Student: The target is a peptidase A2 domain-containing protein, or possibly one domain of it: MEIEFDFREEQSRIFGQILRPVAEVTFINNEKEVLEYPYVDSGADISLIPKSVGNFLGFEIGKADEITEIKGIGERGVPIIIKKAKIRIGEKLFETRIAWALIEEVPLLLGRTDVFNLFDICFEKNKKTIFSE

The starting design is a 91-residue minibinder: QFRYKLGDIENPEDFKEFVERFMKAFASVLDGDPVKFLLVLAEIFEELFGKNPDEFPKELLEFIIDYFEENAGDDEALKEVIEKLKEILKQ

Structure prediction before any mutation:
């Protein structure tokens, strides 16, 4: 199965209009579903969602959870909790681990863990992201 | 590298220790919206102790404010945050 997603046009502070790779991803926890358009980020260890998206999915903070951090460029750590959920990309539905950020100001990312070993992912020039099995 | 198992928090004194470590690790993240960050801490408090977030202890808020004041240095953005938190405490 092969599925394509157009790059999303965005405004770069320095470079003006830029095209970024996104995918159409449905996040699923129990009976809750949300459709999002995360950046496809081969440099991200794990998928990342902001606080509100996890709240909508019914993620809760509890005693079984562990708070850790994710760092990007620079060194500001972001507090996260790892949760398990299902995601659907095209027709493929699978369980994945997700970093649920405890703050809102984080990018929505589709990262490597539980995802990149299931697909060949191609950036077709500056136009499309292609997921194939 | 910060790691903290929430199951290790058994009482309010453990929670205070958690908050101190949490603030030390993530103080630089707070210059965006420290009130929302405090609300996350209040949410954790409610989940662990079964108490209403409005019962978040005034003493704990004072501890958080004092921690930031001692660690802010000359950071003008963080100073504005501290003053905002102090206004909340006065209510």
């Amino acid at each position: 199965m092969e599925i394509e997603f157009d790059f999303r046009e965005e405004q770069s502070r320095i470079f003006g209009q830029i095209l970024r790779p996104v995918a159409e991803v449905t996040f699923i926890n129990n009976e809750k579903e949300v459709l999002e358009y995360p950046y496809v980020d081969s440099g991200a260890d794990i998928s990342l969602i902001p606080k509100s998206v996890g709240n909508f999915l019914g993620f809760e903070i509890g005693k079984a959870d562990e708070i850790t951090e994710i760092k990007g460029i620079g060194e500001r750590g972001v507090p996260i909790i790892i949760k398990k959920a299902k995601i659907r990309i095209g027709e493929k539905l699978f369980e994945t681990r997700i970093a649920w950020a405890l703050i809102e100001e984080v990018p929505l990312l589709l990262g490597r863990t539980d995802v990149f070993n299931l697909f060949d992912i191609c950036f077709e020039k500056n136009k499309k992201t292609i997921f194939s099995e | 590298q910060f790691r903290y198992k929430l199951g290790d928090i058994e009482n309010p004194e453990d929670f205070k220790e958690f908050v101190e470590r949490f603030m030390k690790a993530f103080a630089s993240v707070l210059d965006g919206d420290p009130v929302k960050f405090l609300l996350v801490l209040a949410e954790i408090f409610e989940e662990l102790f079964g108490k209403n977030p409005d019962e978040f202890p005034k003493e704990l808020l004072e501890f958080i404010i004092d921690y930031f004041e001692e660690n802010a240095g000359d950071d003008e953005a963080l100073k504005e945050v501290i003053e905002k938190l102090k206004e909340i405490l006065k209510q």

How does it sit on the target?

Tutor: Every structure and binding outcome here is computed, with nothing measured. The binder's opening loop runs along a target strand, making backbone hydrogen bonds. Binder Phe2, Leu6, Phe18 and Phe22 gather around target Ile67, while Phe26, in the binder's first helix, lies against target Glu69, Gly77, Val78 and Pro79. The second helix covers the target loop around Ile61 and reaches Leu102 and Ile103.

Student: With that as the baseline, what does the first trial, Arg3Leu/Phe22Trp/Phe26Leu, do to binding?

Tutor: Predicted binding becomes weaker. Leucine at binder position 3 cannot keep arginine's salt bridge to target Glu66. Binder Trp22 keeps the same partners, but the smaller Leu26 retains only target Pro79. Either loss could matter, though the trial doesn't separate the three substitutions.

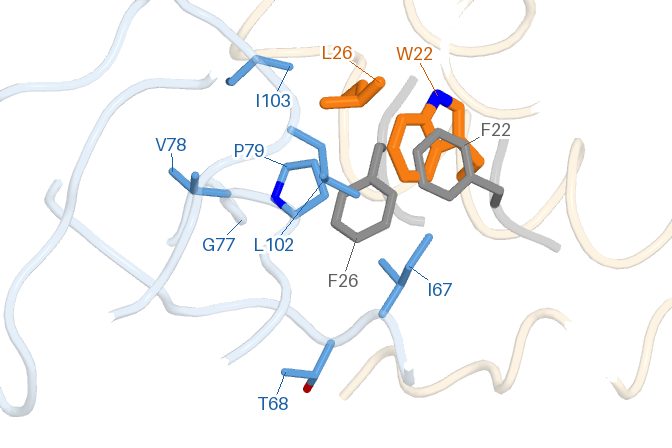
Phe26Leu and Phe22Trp near target Ile67 and Pro79, with old side chains gray, new ones orange and target residues blue. Throughout, dashed lines are the polar contacts of just the one model drawn; only those that persist from model to model count as bonds in the text.

Student: Does the Gln1Tyr/Phe26Met/Ile44Tyr variant hold the target more tightly?

Tutor: Seemingly not; its modelled grip loosens greatly. Binder position 1 loses its hydrogen bond to the backbone of target Glu69, and Met26 covers target Val78 and Pro79 but no longer Glu69 or Gly77. In the second helix, Tyr44 reaches target Ile67 and Leu102 as well as Ile61, without rescuing the combination.

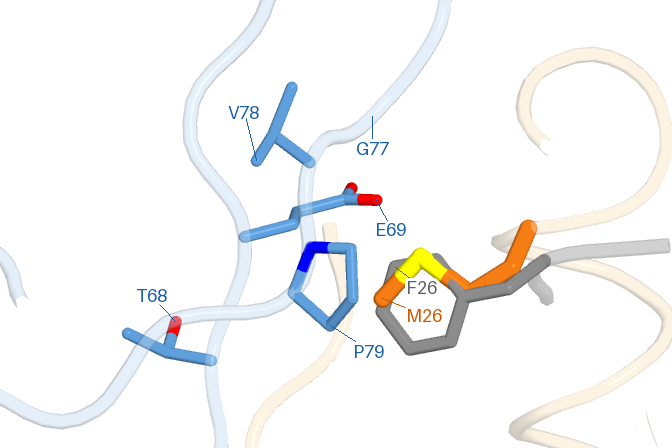
Phe26Met beside target Glu69, Gly77, Val78 and Pro79.

Student: If Phe2Tyr were the only difference from the baseline, would binding remain the same?

Tutor: Yes, it is expected to stay about the same. Either ring rests against target Ile67 and Glu69, while the backbone hydrogen bond shifts from target Glu69 to Thr68. There appears to be room for the added hydroxyl.

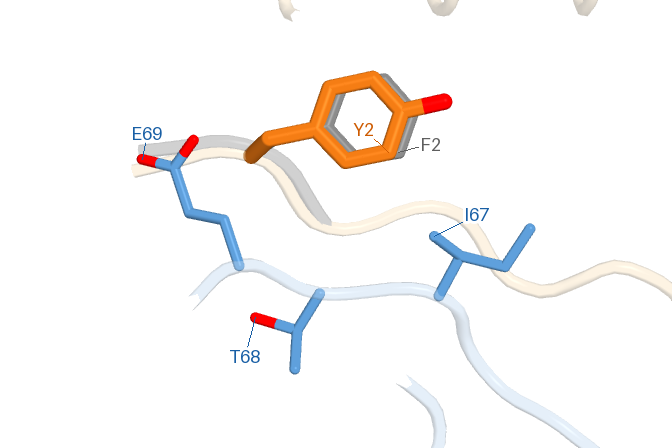
Phe2Tyr beside target Ile67, Thr68 and Glu69.

Student: Does Leu6Asn bring about stronger binding?

Tutor: No, predicted binding weakens sharply. Binder Leu6 nestles against target Lys63, Asp65 and Ile67. The variant cannot be placed reliably, so its contacts are unknown, but a polar amide is plausibly a poor replacement for a hydrophobic side chain beside that isoleucine.

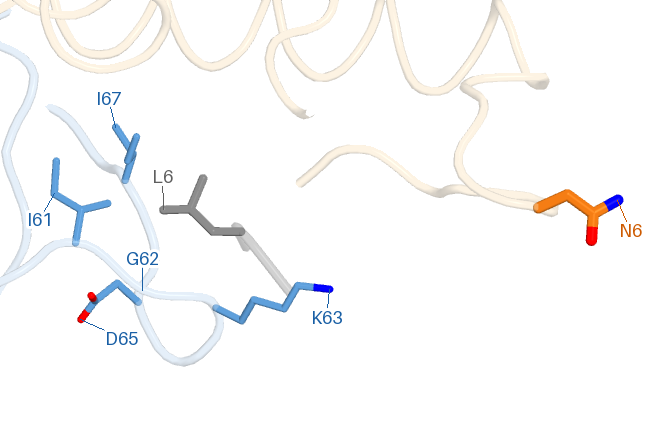
Leu6Asn laid onto the earlier design's pose, near target Lys63, Asp65 and Ile67.

Student: Is Ser28Asn worse at binding than the baseline?

Tutor: No, they're comparable in the predictions. This first-helix position touches target Arg76 either way. The variant adds a hydrogen bond from its backbone to that arginine, with no evident benefit.

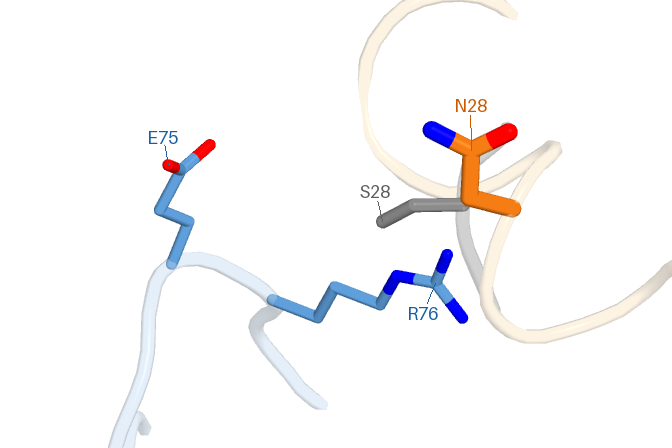
Ser28Asn beside target Glu75 and Arg76.

Student: Would Lys5Leu/Glu43Pro/Leu48Ile count as affinity maturation?

Tutor: No, it severely erodes predicted affinity. In the baseline, binder Lys5 touches target Glu66, binder Glu43 forms a salt bridge with target Lys51, and binder Leu48 meets target Lys63. The variant has no dependable placement to compare. Proline lacks the backbone hydrogen a helix uses and may disturb the second helix, but the other substitutions could share the blame.

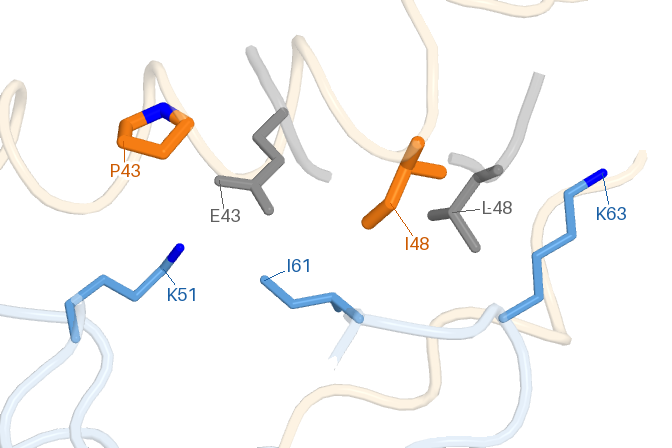
Leu48Ile and Glu43Pro near target Lys51, Ile61 and Lys63.

Student: What consequence does Leu48Phe have?

Tutor: Predicted binding becomes stronger, and this variant becomes the baseline. Where leucine meets only target Lys63, the ring spreads across Ile61, Gly62 and Lys63. Glycine leaves the backbone exposed, which probably suits a flat aromatic face. Nearby, binder Val40 and Ile44 gain target Ile103 and Leu102 respectively, and binder Glu47 gains a salt bridge to target Lys51, although binder Leu6 lets go of target Asp65.

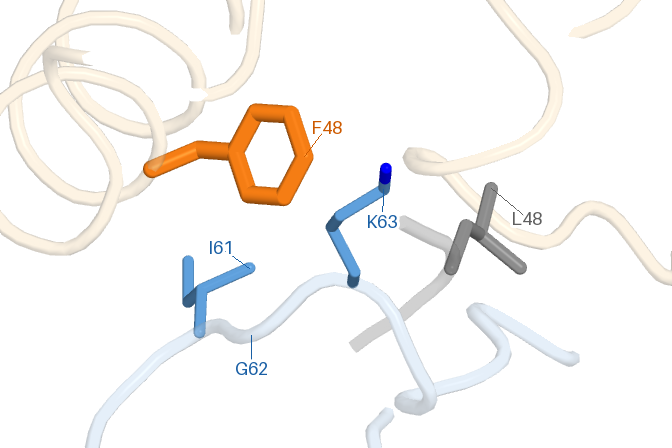
Leu48Phe at target Ile61, Gly62 and Lys63, with the old binder laid onto the new pose.

Student: Does adding Glu47Leu tighten the hold?

Tutor: Seemingly not; the computed grip is far looser. Binder position 47 gives up its salt bridge to target Lys51 and its contact with Ile61, meeting target Gly62 and Lys63 instead. The contacts just gained by binder Val40 and Ile44 also disappear, suggesting that the helix sits less snugly.

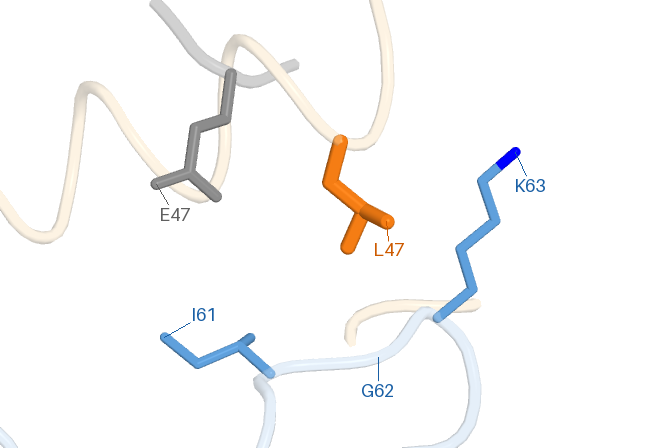
Glu47Leu near target Ile61, Gly62 and Lys63, with the old binder laid onto the new pose.

Student: If Ser28Pro/Glu47Asn/Lys51Asn were the only difference from the baseline, would binding stay the same?

Tutor: No, it is predicted to increase, and all three substitutions join Leu48Phe in the baseline. Binder Asn47 still rests on target Ile61 and trades the salt bridge for a hydrogen bond to that residue's backbone, something a short amide does well. Binder Asn52 also bonds to that backbone, and binder Glu43 pairs with target Lys51.

The binder's own position 51 loses a salt bridge to target Glu60 but stays in contact, while Pro28 preserves a backbone hydrogen bond to target Arg76. The new bonds may explain the gain, but no single substitution can take the credit.

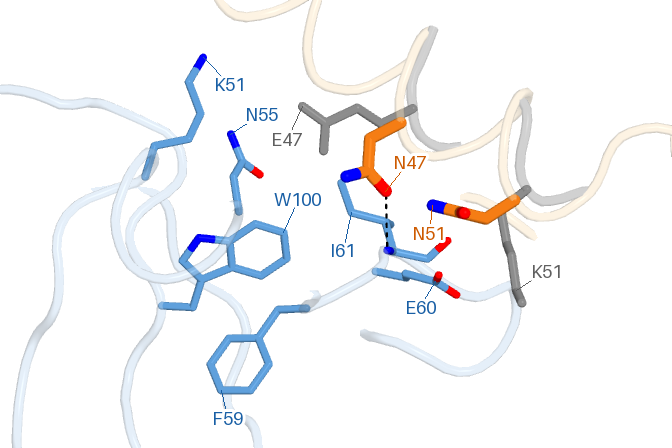
Binder Glu47Asn and Lys51Asn near target Lys51, Glu60 and Ile61.

Student: Does Val29Phe produce stronger binding than this baseline?

Tutor: No, modelled binding weakens greatly. From the first helix, valine touches target Ile103; phenylalanine adds Arg76, Gly77 and Val78. However, binder Asp31 loses its salt bridge to target Arg76. The ring may crowd a spot better suited to a small side chain.

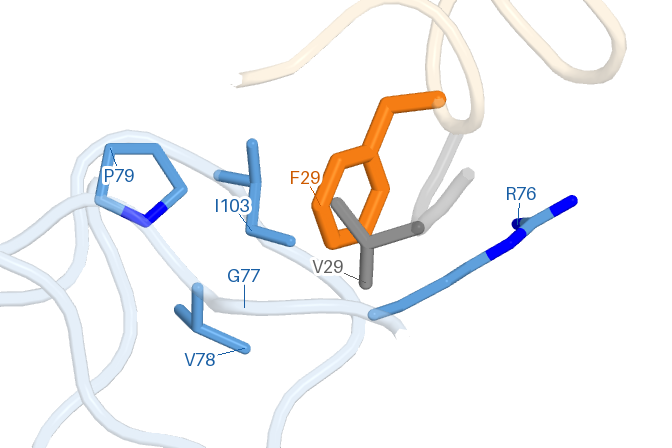
Val29Phe among target Arg76, Gly77, Val78 and Ile103.

Student: Is the Gln1Asn variant a worse binder?

Tutor: No, predicted binding is comparable. The shorter amide only grazes target Glu69, where glutamine rests against it, so this contact at the binder's tip seems to contribute little.

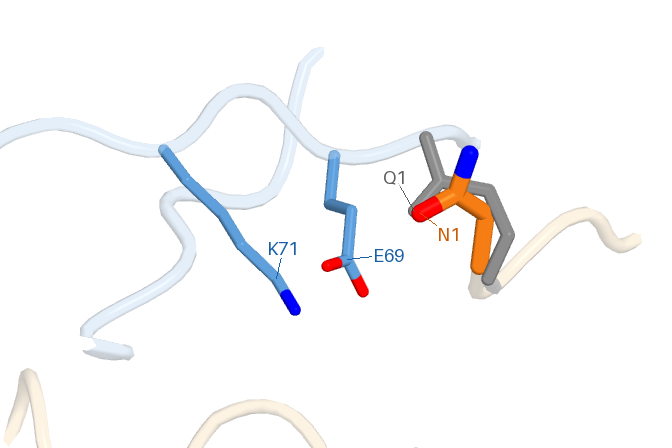
Gln1Asn near target Glu69 and Lys71.

Student: Would Gly7Ser/Asn47Asp/Glu55Arg mature the affinity?

Tutor: No, computed affinity stays roughly flat. Binder Ser7 hydrogen-bonds to the backbone of target Lys63, which glycine scarcely reaches. Binder Asp47 keeps the contacts with target Ile61 and gains a salt bridge to target Lys51 as binder Glu43 loses its own. Binder Arg55 replaces a salt bridge to target Lys63 with a nearby like charge. Gains and losses may cancel.

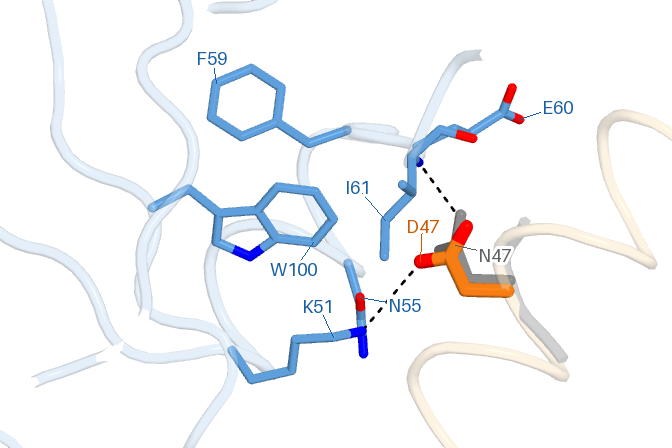
Asn47Asp near target Lys51, Asn55 and Ile61.

Student: What happens to binding with Arg3Lys/Glu43Pro/Phe56Ala?

Tutor: It becomes much weaker in the prediction. Binder Lys3 touches target Glu66 without arginine's salt bridge, Pro43 loses the bridge to target Lys51, and Ala56 drops a faint contact with target Lys63. Packing against target Leu102 and Ile103 also falls away. Helix distortion by proline is again a suspect, though it isn't isolated.

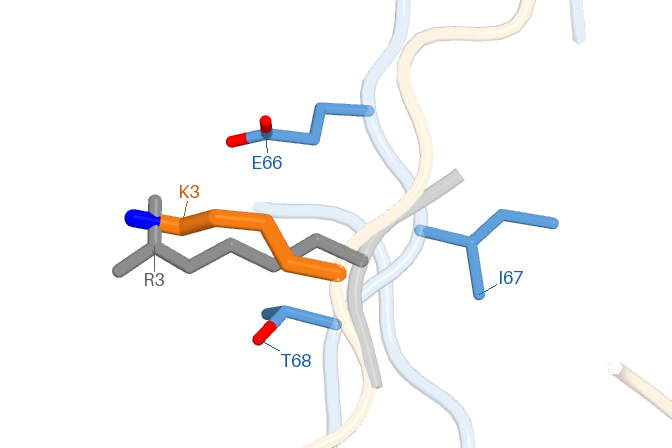
Arg3Lys beside target Glu66, Ile67 and Thr68.

Student: Does Asn47Gln grip the target more firmly?

Tutor: Seemingly not; its predicted grip stays similar. The longer amide still lies on target Ile61, but hydrogen-bonds to target Lys51 and Asn55 in place of the Ile61 backbone. This position apparently accepts more than one arrangement of polar partners.

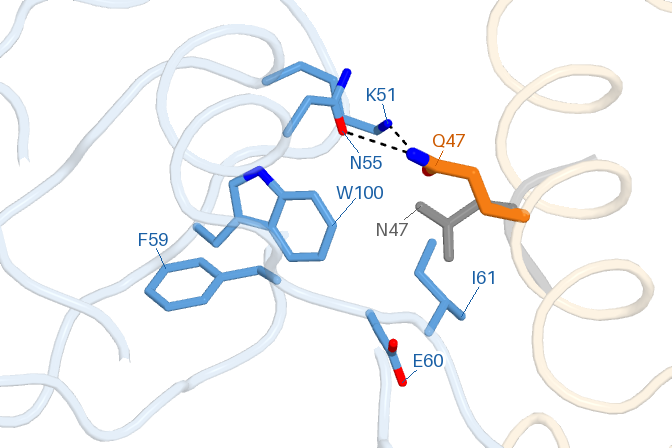
Asn47Gln near target Lys51, Asn55 and Ile61.

Student: With only Tyr4Glu/Leu6Met/Val29His changed, would binding hold steady?

Tutor: No, it is expected to fall steeply. In the baseline, binder Tyr4 pairs backbones with target Ile67, Leu6 leans on that same residue, and Val29 meets target Ile103. No trustworthy bound arrangement emerges for the variant, so contacts can't identify the cause, though binder positions 6 and 29 each look sensitive from earlier trials.

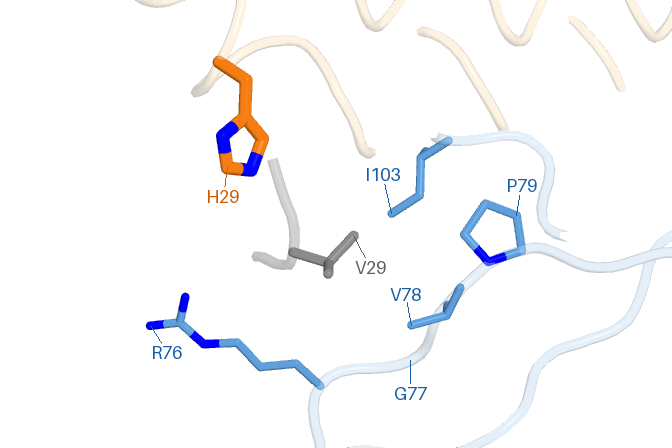
Val29His laid onto the earlier design's pose, near target Arg76, Val78 and Ile103.

Student: Does Gln1His strengthen binding?

Tutor: No, predicted binding roughly matches the baseline. Histidine, like asparagine, gives up most of the contact with target Glu69, again suggesting that little depends on the binder's first side chain.

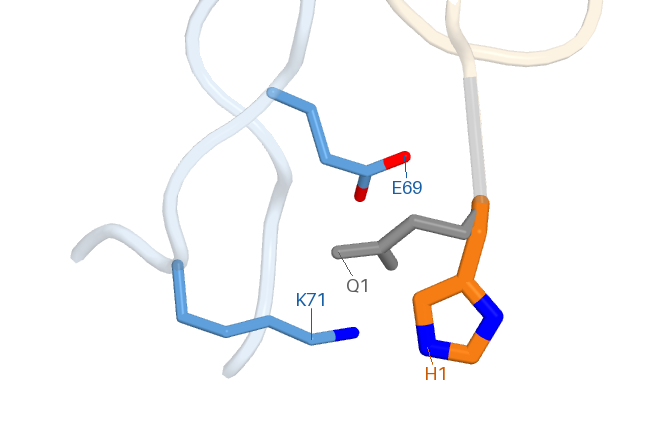
Gln1His near target Glu69 and Lys71.

Student: Is Phe2Asn/Phe22Trp/Asn47Met worse at binding than the baseline?

Tutor: Yes, it is predicted to be far worse. Binder Asn2 hydrogen-bonds to target Glu69 but loses the ring's packing there and on Ile67. Binder Trp22 adds a contact with target Ile67 as binder Phe18 loses one. Binder Met47 touches target Glu60, Ile61 and Trp100, without asparagine's hydrogen bond. Losing either the ring or that bond could be costly, and tryptophan may contribute too.

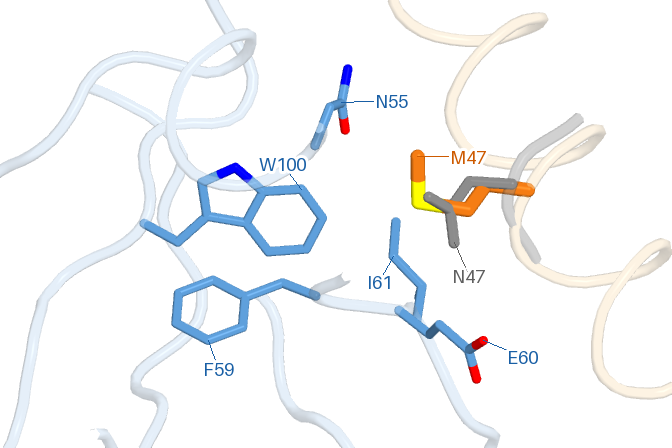
Asn47Met near target Glu60, Ile61 and Trp100.

Student: Would Leu6Asn be affinity-maturing on the present baseline?

Tutor: No, it heavily erodes modelled affinity here too. This time the contacts offer a clue: binder Asn6 touches target Ile61, where leucine meets Ile67. That supports the idea that hydrophobic cover on target Ile67 matters.

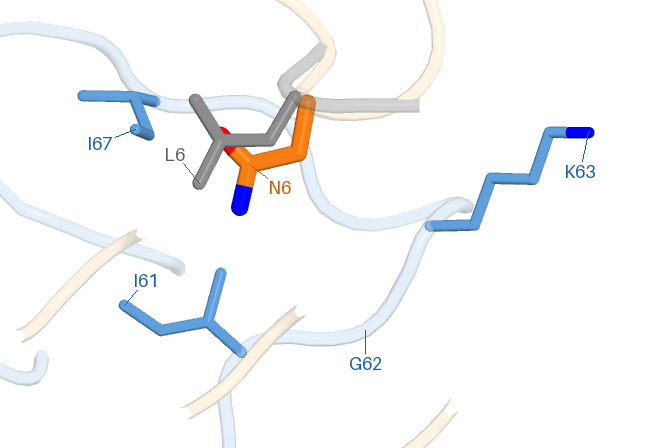
Leu6Asn near target Ile61, Lys63 and Ile67.

Student: What effect does Arg3Asn have on binding?

Tutor: Essentially none is predicted. Binder Asn3 loses the salt bridge to target Glu66 but still touches it, and adds a hydrogen bond to target Thr68. The bridge therefore looks dispensable, at least when another polar contact replaces it, which cautions against blaming the earlier combined losses on position 3 alone.

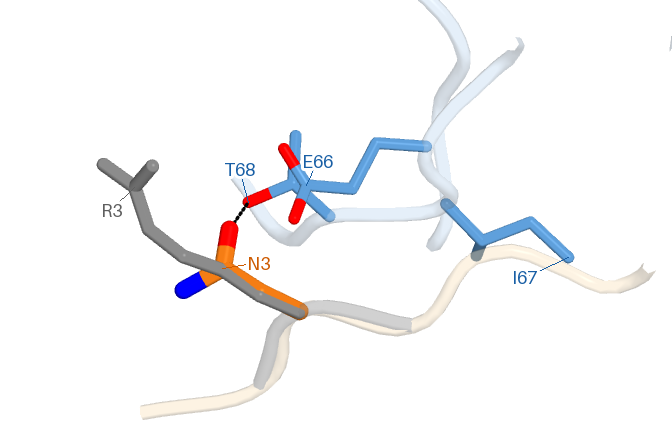
Arg3Asn beside target Glu66, Ile67 and Thr68.

Student: Which design is best overall?

Tutor: The one carrying Ser28Pro/Glu47Asn/Leu48Phe/Lys51Asn. It is predicted to bind far better than the starting design, with a confidently modelled interface. Its sequence is: QFRYKLGDIENPEDFKEFVERFMKAFAPVLDGDPVKFLLVLAEIFENFFGNNPDEFPKELLEFIIDYFEENAGDDEALKEVIEKLKEILKQ

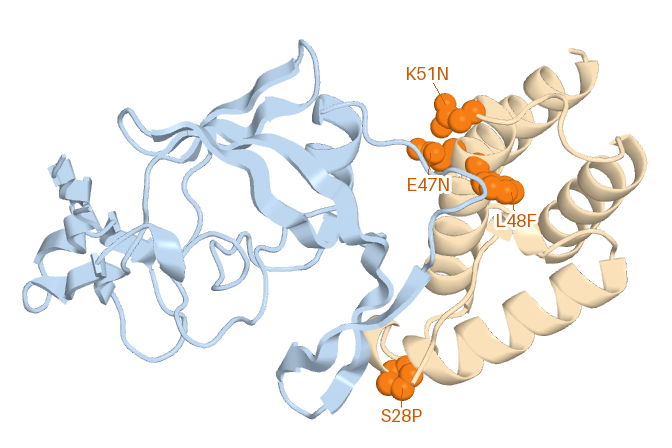
The whole final complex, with the target pale blue, the binder pale orange and side chains that differ from the start as orange spheres.

Student: So what does this target want from a binder?

Tutor: The predictions favor an opening loop that pairs backbones with the target strand and surrounds target Ile67 with hydrophobic side chains. Leucine at binder position 6 has the clearest support, and position 2 accepts phenylalanine or tyrosine. In the first helix, they favor compact Val29 against target Ile103, and probably Phe22 and Phe26 over target Pro79, though those rings are only changed in combinations.

In the second helix, they favor phenylalanine at 48, lying across target Ile61, Gly62 and Lys63. Beside it, binder position 47 suits a polar side chain that both touches target Ile61 and makes hydrogen bonds: asparagine, glutamine or, with less direct evidence, aspartate. Binder positions 1, 3 and 28 allow some variety.

The predictions argue against asparagine at binder position 6, bulk at 29, leucine at 47 and, less certainly, proline at 43 or losing the ring at 2. Touching more of the target is not enough in itself: phenylalanine widens contact at both 29 and 48, yet improves predicted binding only at 48.